The target was a PAAR domain-containing protein from Pseudomonas.

Target sequence: MQKTAYSPLYNNDVTYEYLRGLDRPPVSEEALATFSPAALAQVRESEAYKQAHPCTGIFRVAAEGGHTRNGGVIVRGTLGVEFRLADGREVAGARVGDCAVYPDGTEAQVVTGAGKANSQMALVGSRLSNGDEIINTPQGSLLLLQRKDVAWPDDFLPDVEN

Starting nanobody, numbered sequentially along the chain: QVQLVESGGGLVQAGGSLRLSCAASGRTVDDLTVGWFRQAPGKEREFVAAIMRGGLAIYYADSVKGRFTISRDNAKNTVYLQMNSLKPEDTAVYYCAANDYPYGELPNPRWYYYWGQGTQVTVSS

Co-folded model of the target and the binder:
């Protein structure tokens, strides 16, 4: 395929330092003095929440060009989010119902995602109708955060048995 | 030291349009992820749209896709929310919010550290 160009692929494996960076400390005392009362309240609530529930993991949003474990590629994303990749290409985010295509021409559908509250986004870790799994994505920026003692909804990456 | 100031709210009839502005100071807006949230009386704050720093991604809530467009003007250090085909359900105080991380949970209001004071949008039937 003539359109193939190198770009980084990302998974959910990140360092402890990366996770701590996602919970970056609040702004300086000088900056707080310039905040509206509503903004200050939001910052304090957010910091208390992050202290109680530090980030323990991530799930990156799947997109066109993402690979599955058994050699499929997400070919058309219908999430309605566009990503600009480092190489200048734009790719769409994927959601439940979108397909991976395999070298032999067969297809499988994404069957698990981030749930209704998150627009059924397909994620690195989403399962496919043939039992396969999305293992990477060409965009690294849009992600969901797993937090200590915060449960996901029942429809977030539900178990798929067969 | 990021400050955000919303403007452009007002009263409009159903089917009409408004453009909200979020003027940033203290940082270059291209280095910020900027989101729009809204809150109607008695309801929780709802995600509307976001544009990631550097233009890495644009994301819309399902309820506004196809009607609202988020954009950034680096020369004016401003993010816009163009709201078309407005409905009475769009009535709310609209808040601009930002953070400076290159990654994020765009629909989560706890992900944002800087907030404006809000601008009222009222859509009459």

All structures and effects on binding described here came from computation rather than measurement.

The first design, Ala57→Val with Asp100→Gln, came out level with the starting nanobody in the prediction. In CDR2, valine rested against target Phe83 as alanine had. In CDR3, Asp100 had no steady partner, and glutamine only grazed target Pro26 and Val27. The starting nanobody remained the parent sequence, the best so far and the base for further changes.

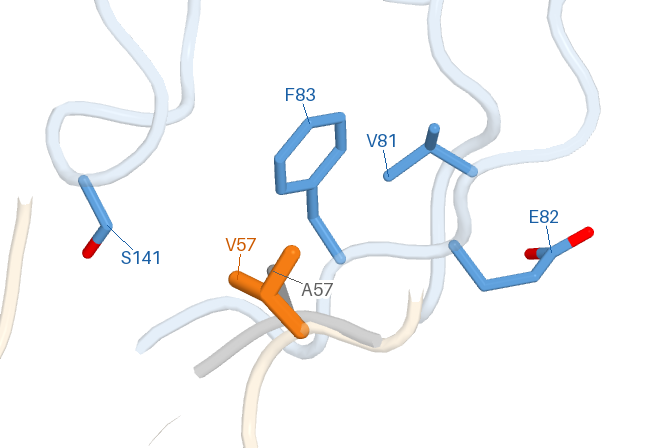
Ala57→Val, with the old side chain gray, the new one orange, and target residues including Phe83 blue. The close-ups each come from a single predicted structure, whose polar contacts are dashed; the text follows the consensus of the predictions, so the two can differ.

Met52→Asn, Ile58→Phe and Tyr59→Met, all in CDR2, gave a design predicted to bind more weakly. Asn52 hydrogen-bonded to target Ser141 instead of packing against it, and Phe58 gained packing and a backbone bond with target Glu82. Met59 still met target Val81 but lacked tyrosine's contact with Met121 and hydrogen bond to Ser119, losses that may have outweighed the gains.

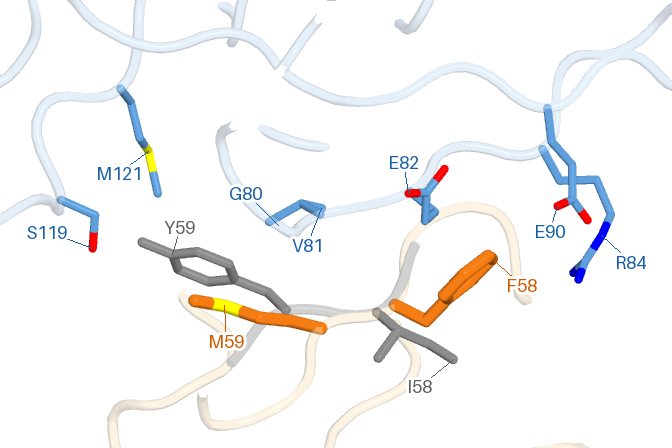
Tyr59→Met and Ile58→Phe beside target Val81, Glu82, Ser119 and Met121.

With Asp100→Arg and Tyr101→Leu, predicted binding was essentially unchanged. Neither new CDR3 residue held a steady contact, so tyrosine's hydrogen bond to the backbone of target Arg24 appeared dispensable.

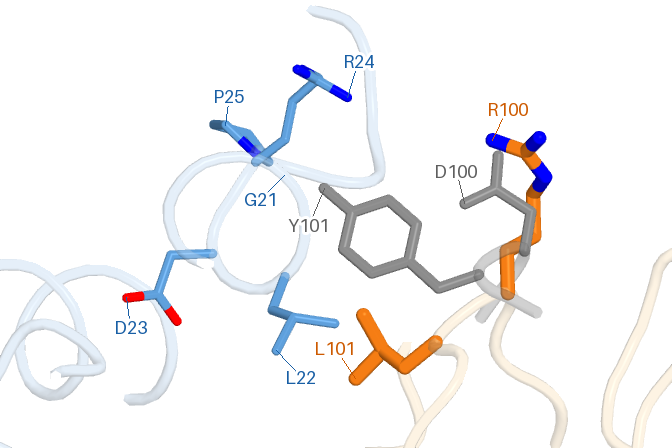
Tyr101→Leu and Asp100→Arg near target Gly21 through Pro25.

Gly54→Ile with Asp100→Asn came out far behind in the prediction. Gly54 had only brushed target Arg84, and the variant could not be placed reliably, leaving no contacts to explain the result. CDR2 may have needed glycine's backbone freedom.

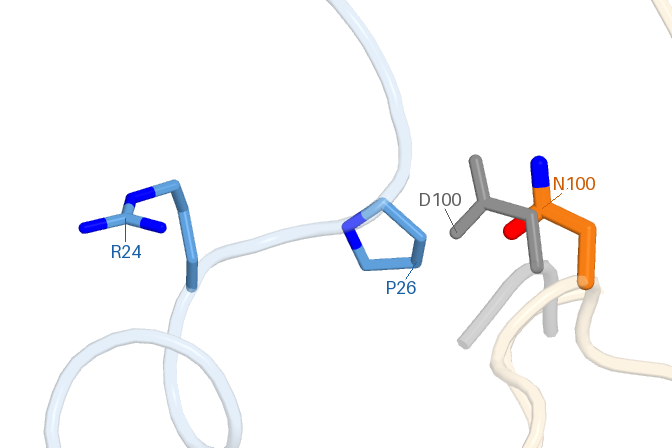
Asp100→Asn near target Arg24 and Pro26.

A design carrying Gly55→Glu and Glu105→Phe was predicted to bind much more weakly, and its position on the target was uncertain. Gly55 had made little contact, whereas Glu105 had lain against target Leu144 and Leu145 and hydrogen-bonded to the latter's backbone. A phenylalanine side chain cannot form that bond, a possible reason for the drop.

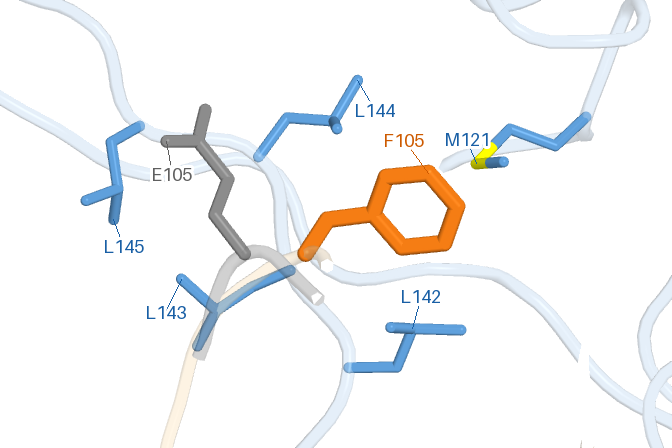
Glu105→Phe with target Met121 and Leu142 through Leu145.

The CDR3 changes Asp100→Ser, Tyr113→Asn and Tyr114→Lys came out behind in the prediction. Position 113 traded its hydrogen bond to target Lys50 for contact with Pro26, position 114 lost its packing against target Val27, and Ser100 added little. Removing the rings plausibly left this partly nonpolar patch less well covered.

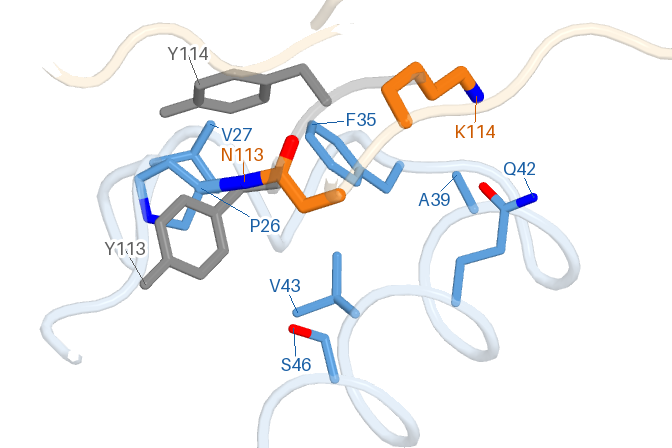
Tyr113→Asn and Tyr114→Lys beside target Pro26, Val27 and Gln42.

Predicted binding was far weaker with Ala57→Arg and Tyr101→Asn, and no dependable complex emerged. Ala57 had sat against target Phe83, and Tyr101 had bonded to the target backbone. Since an earlier design tolerated losing that bond, a long, charged arginine beside the Phe83 ring was the likelier cause.

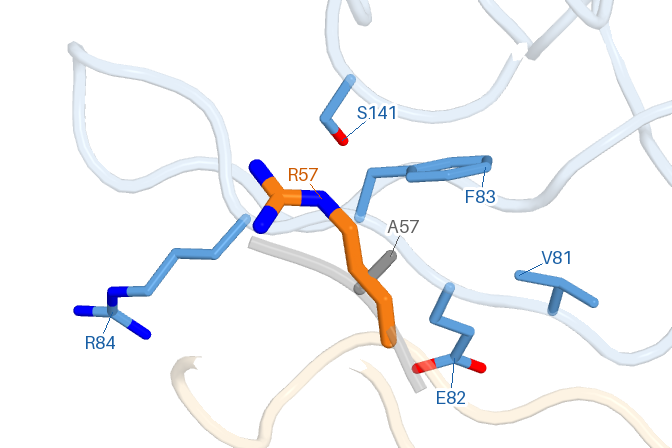
Ala57→Arg with target Val81 through Arg84 and Ser141.

Tyr101→Phe, Tyr112→Asn and Tyr113→Trp together fell far behind in the prediction. Tyr101 had hydrogen-bonded to the backbone of target Arg24, and Tyr113 to target Lys50. Tyr112 had no steady partner but might have supported CDR3. Without a trustworthy model of the new complex, the cause stayed open.

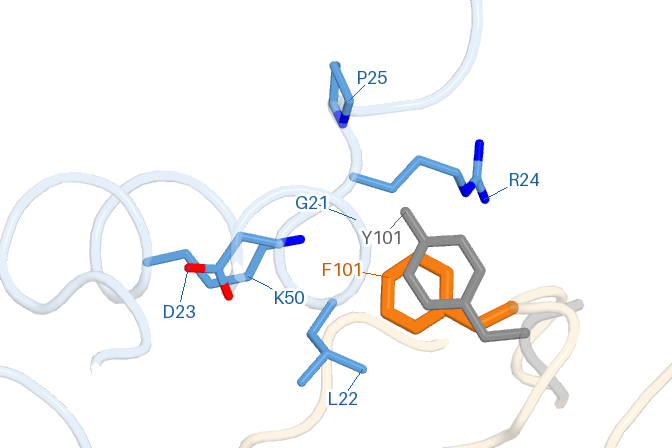
Tyr101→Phe laid onto the parent's pose, near target Arg24 and Lys50.

The design with Tyr59→Gly and Leu106→Ala was predicted to bind more weakly. Gly59 gave up tyrosine's packing against target Val81 and Met121 and its bond to Ser119, while Ala106 in CDR3 no longer reached target Leu142. Both changes removed nonpolar contact, so either could have been responsible.

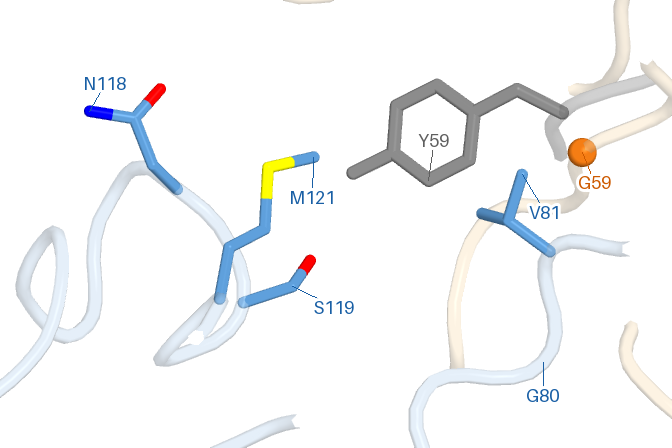
Tyr59→Gly facing target Val81, Ser119 and Met121.

Leu56→Met with Tyr59→Lys came out behind in the prediction. Met56 preserved the backbone bond to target Arg84, and Lys59 retained tyrosine's partners, so these contacts did not explain the outcome. Farther away, Tyr103 stopped packing against target Ser141, and Glu105 against target Leu144, although other contacts formed.

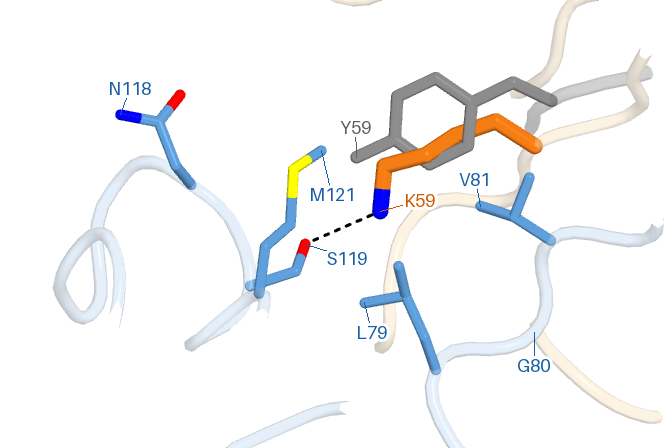
Tyr59→Lys facing target Val81, Ser119 and Met121.

Pairing Tyr101→Arg with Arg110→Phe gave a design predicted to bind more tightly. Arg101 kept the hydrogen bond to the backbone of target Arg24 and also reached that of Gly21. Where Arg110 had leaned only on target Tyr49, Phe110 lay along the helix at Glu45, Ser46 and Tyr49, its backbone bonding to Ser46 and Lys50. Arginine's reach and the ring's broad face may both have helped. This became the parent sequence.

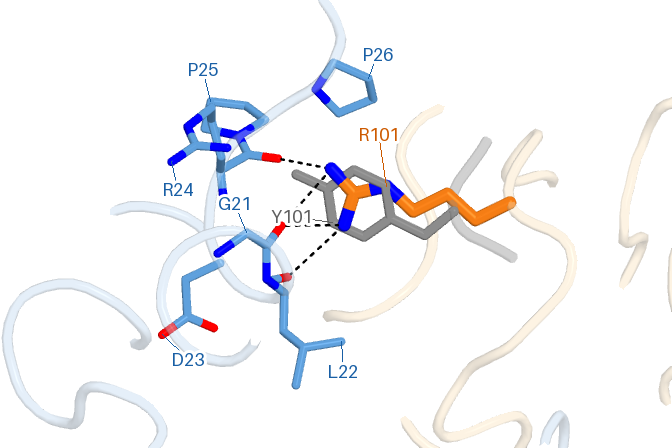
Tyr101→Arg along target Gly21 through Pro26.

Gly55→Asp and Pro109→Arg came out ahead of that parent in the prediction. Pro109 had only skimmed target Gln42, whereas arginine formed a salt bridge with target Glu45, a plausible source of the gain. Asp55, like glycine, hardly touched target Arg84, though their opposite charges may have helped. Both changes were carried forward.

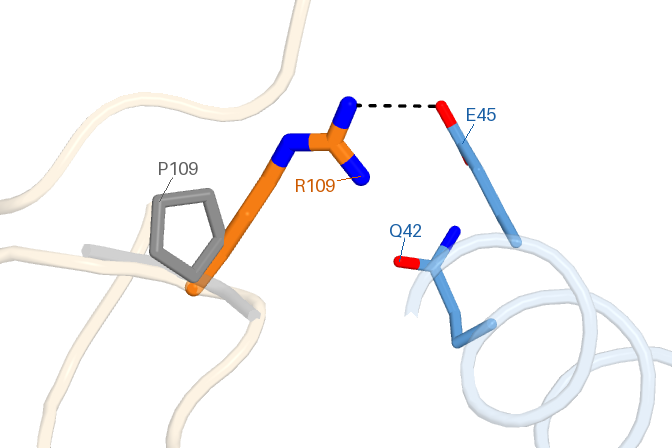
Pro109→Arg beside target Gln42 and Glu45.

Met52→Ser with Tyr113→Ala weakened predicted binding. Serine scarcely reached target Ser141, where methionine had packed. In this parent, Tyr113 covered target Pro25, Pro26, Val27 and Val43 and bonded to Lys50, but alanine kept only Pro26. Shortening either side chain could have accounted for the loss.

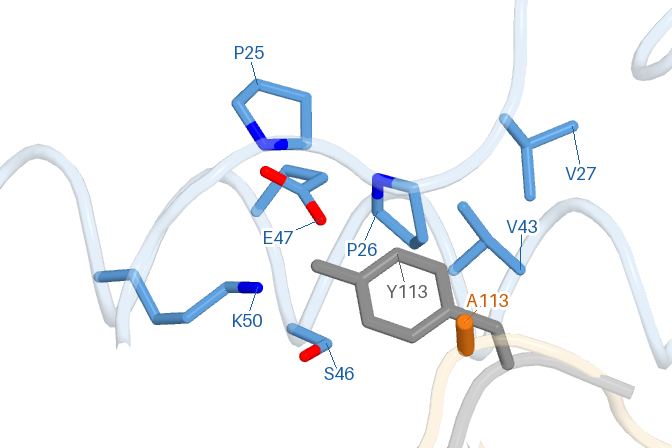
Tyr113→Ala among target Pro25, Pro26, Val27, Val43 and Lys50.

Arg109→Pro, Arg110's replacement changed again as Phe110→Tyr, and Tyr113→Asp together came out about level in the prediction. Pro109 gave up the salt bridge to target Glu45, and Asp113 lost tyrosine's packing and hydrogen bond. Tyr110 kept the ring against the helix and added a hydrogen bond to target Glu45, perhaps compensating. The parent sequence stayed as it was.

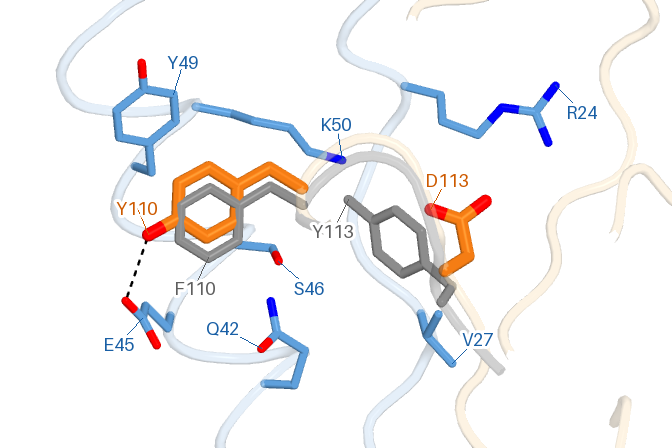
Tyr113→Asp and Phe110→Tyr with target Val27, Glu45, Tyr49 and Lys50.

The design combining Asp30→Ser, Tyr103→Phe and Tyr113→Asp was predicted to bind more tightly and became the parent sequence. Position 30 in CDR1 had no steady contact before or after, and Phe103 met target Leu22 and Ser141 as tyrosine had. Asp113 lost the ring's contacts but put a negative charge near target Lys50, while Arg101 gained packing against target Leu22 and lost its bond to the Arg24 backbone. These contacts did not clearly explain the gain.

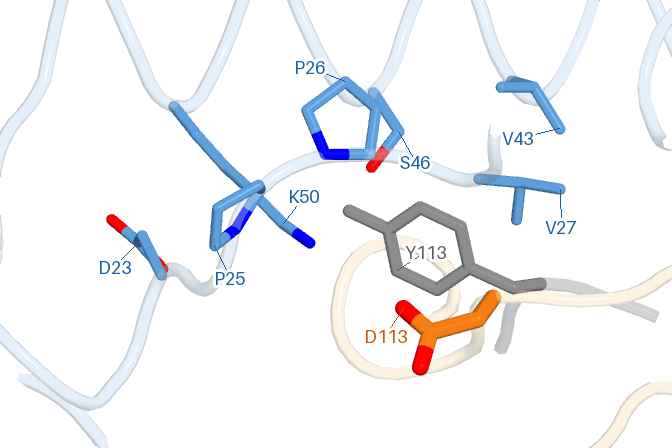
Tyr113→Asp near target Val27, Val43 and Lys50.

Ile58→Leu with Arg109→Gly came out far behind in the prediction, with no reliable bound arrangement. Ile58 had only grazed the target, whereas Arg109 had bonded to target Gln42 and paired with Glu45. An earlier design tolerated proline at 109, so glycine's flexibility or the change at 58 may have mattered beyond the lost salt bridge.

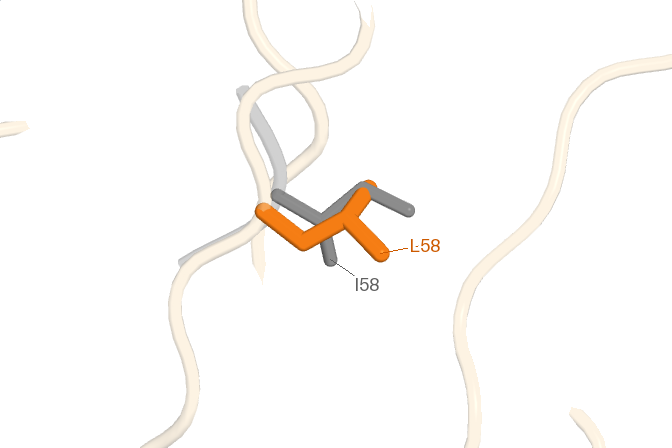
Ile58→Leu, with no target residue near enough to draw.

For Asp55→Ser with Asp113→Phe, the prediction was much weaker binding. Serine, like aspartate, just brushed target Arg84. Phe113 packed against target Pro25, Pro26, Val27, Leu32, Phe35 and Val43, where aspartate had made little contact, so added packing did not ensure improvement. Each change removed a negative charge near a basic target residue, which may have contributed.

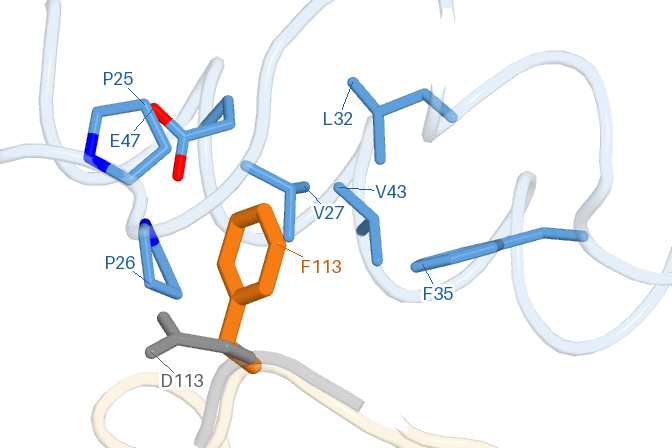
Asp113→Phe among target Pro25, Val27, Leu32, Phe35 and Val43.

Asp55→Ile and Gly104→Asn left the design far behind in the prediction. Asn104 kept glycine's backbone bonds to target Ser141 and Leu143, and Ile55 remained peripheral, but neighbouring Leu56 lost its backbone bond to target Arg84. A disturbed CDR2, the lost charge or strain at 104 could each have played a part.

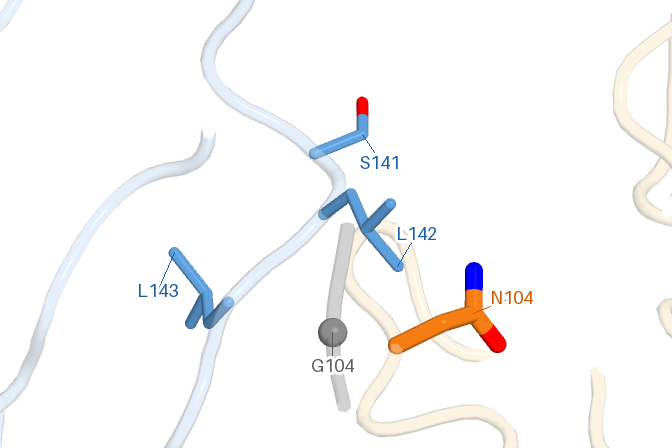
Gly104→Asn against target Ser141, Leu142 and Leu143.

The best design overall carried Asp30→Ser, Gly55→Asp, Tyr101→Arg, Tyr103→Phe, Pro109→Arg, Arg110→Phe and Tyr113→Asp. It was predicted to bind far more tightly than the starting nanobody, with a confidently modelled interface.

Final sequence: QVQLVESGGGLVQAGGSLRLSCAASGRTVSDLTVGWFRQAPGKEREFVAAIMRGDLAIYYADSVKGRFTISRDNAKNTVYLQMNSLKPEDTAVYYCAANDRPFGELPNRFWYDYWGQGTQVTVSS

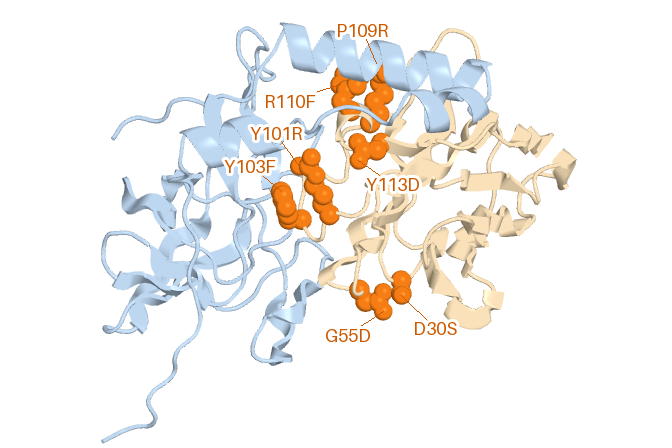
The final complex, with the target pale blue, the binder pale orange and the changed side chains as orange spheres.

The predictions favored a binder that paired its backbone with the target's strands, through Leu56 to target Arg84 and Gly104 to target Leu143 and nearby Ser141, with Glu105 and Leu106 covering the adjacent target leucines. Elsewhere in CDR3 they favored a long hydrogen-bond donor at 101 and a ring at 103 by target Leu22, arginine at 109 opposite target Glu45, and an aromatic residue at 110 along the helix bearing target Tyr49. In CDR2 they favored methionine at 52, a small nonpolar residue at 57 against target Phe83, and tyrosine at 59 by target Val81, Ser119 and Met121. Aspartates at 55 and 113 accompanied gains despite little direct contact.

The predictions argued against replacing Tyr59, enlarging Gly54 or Gly104, removing those aspartates once present, or placing arginine at 57, phenylalanine at 105 or glycine at 109. Because every design combined changes, each of these single-position preferences remained an inference.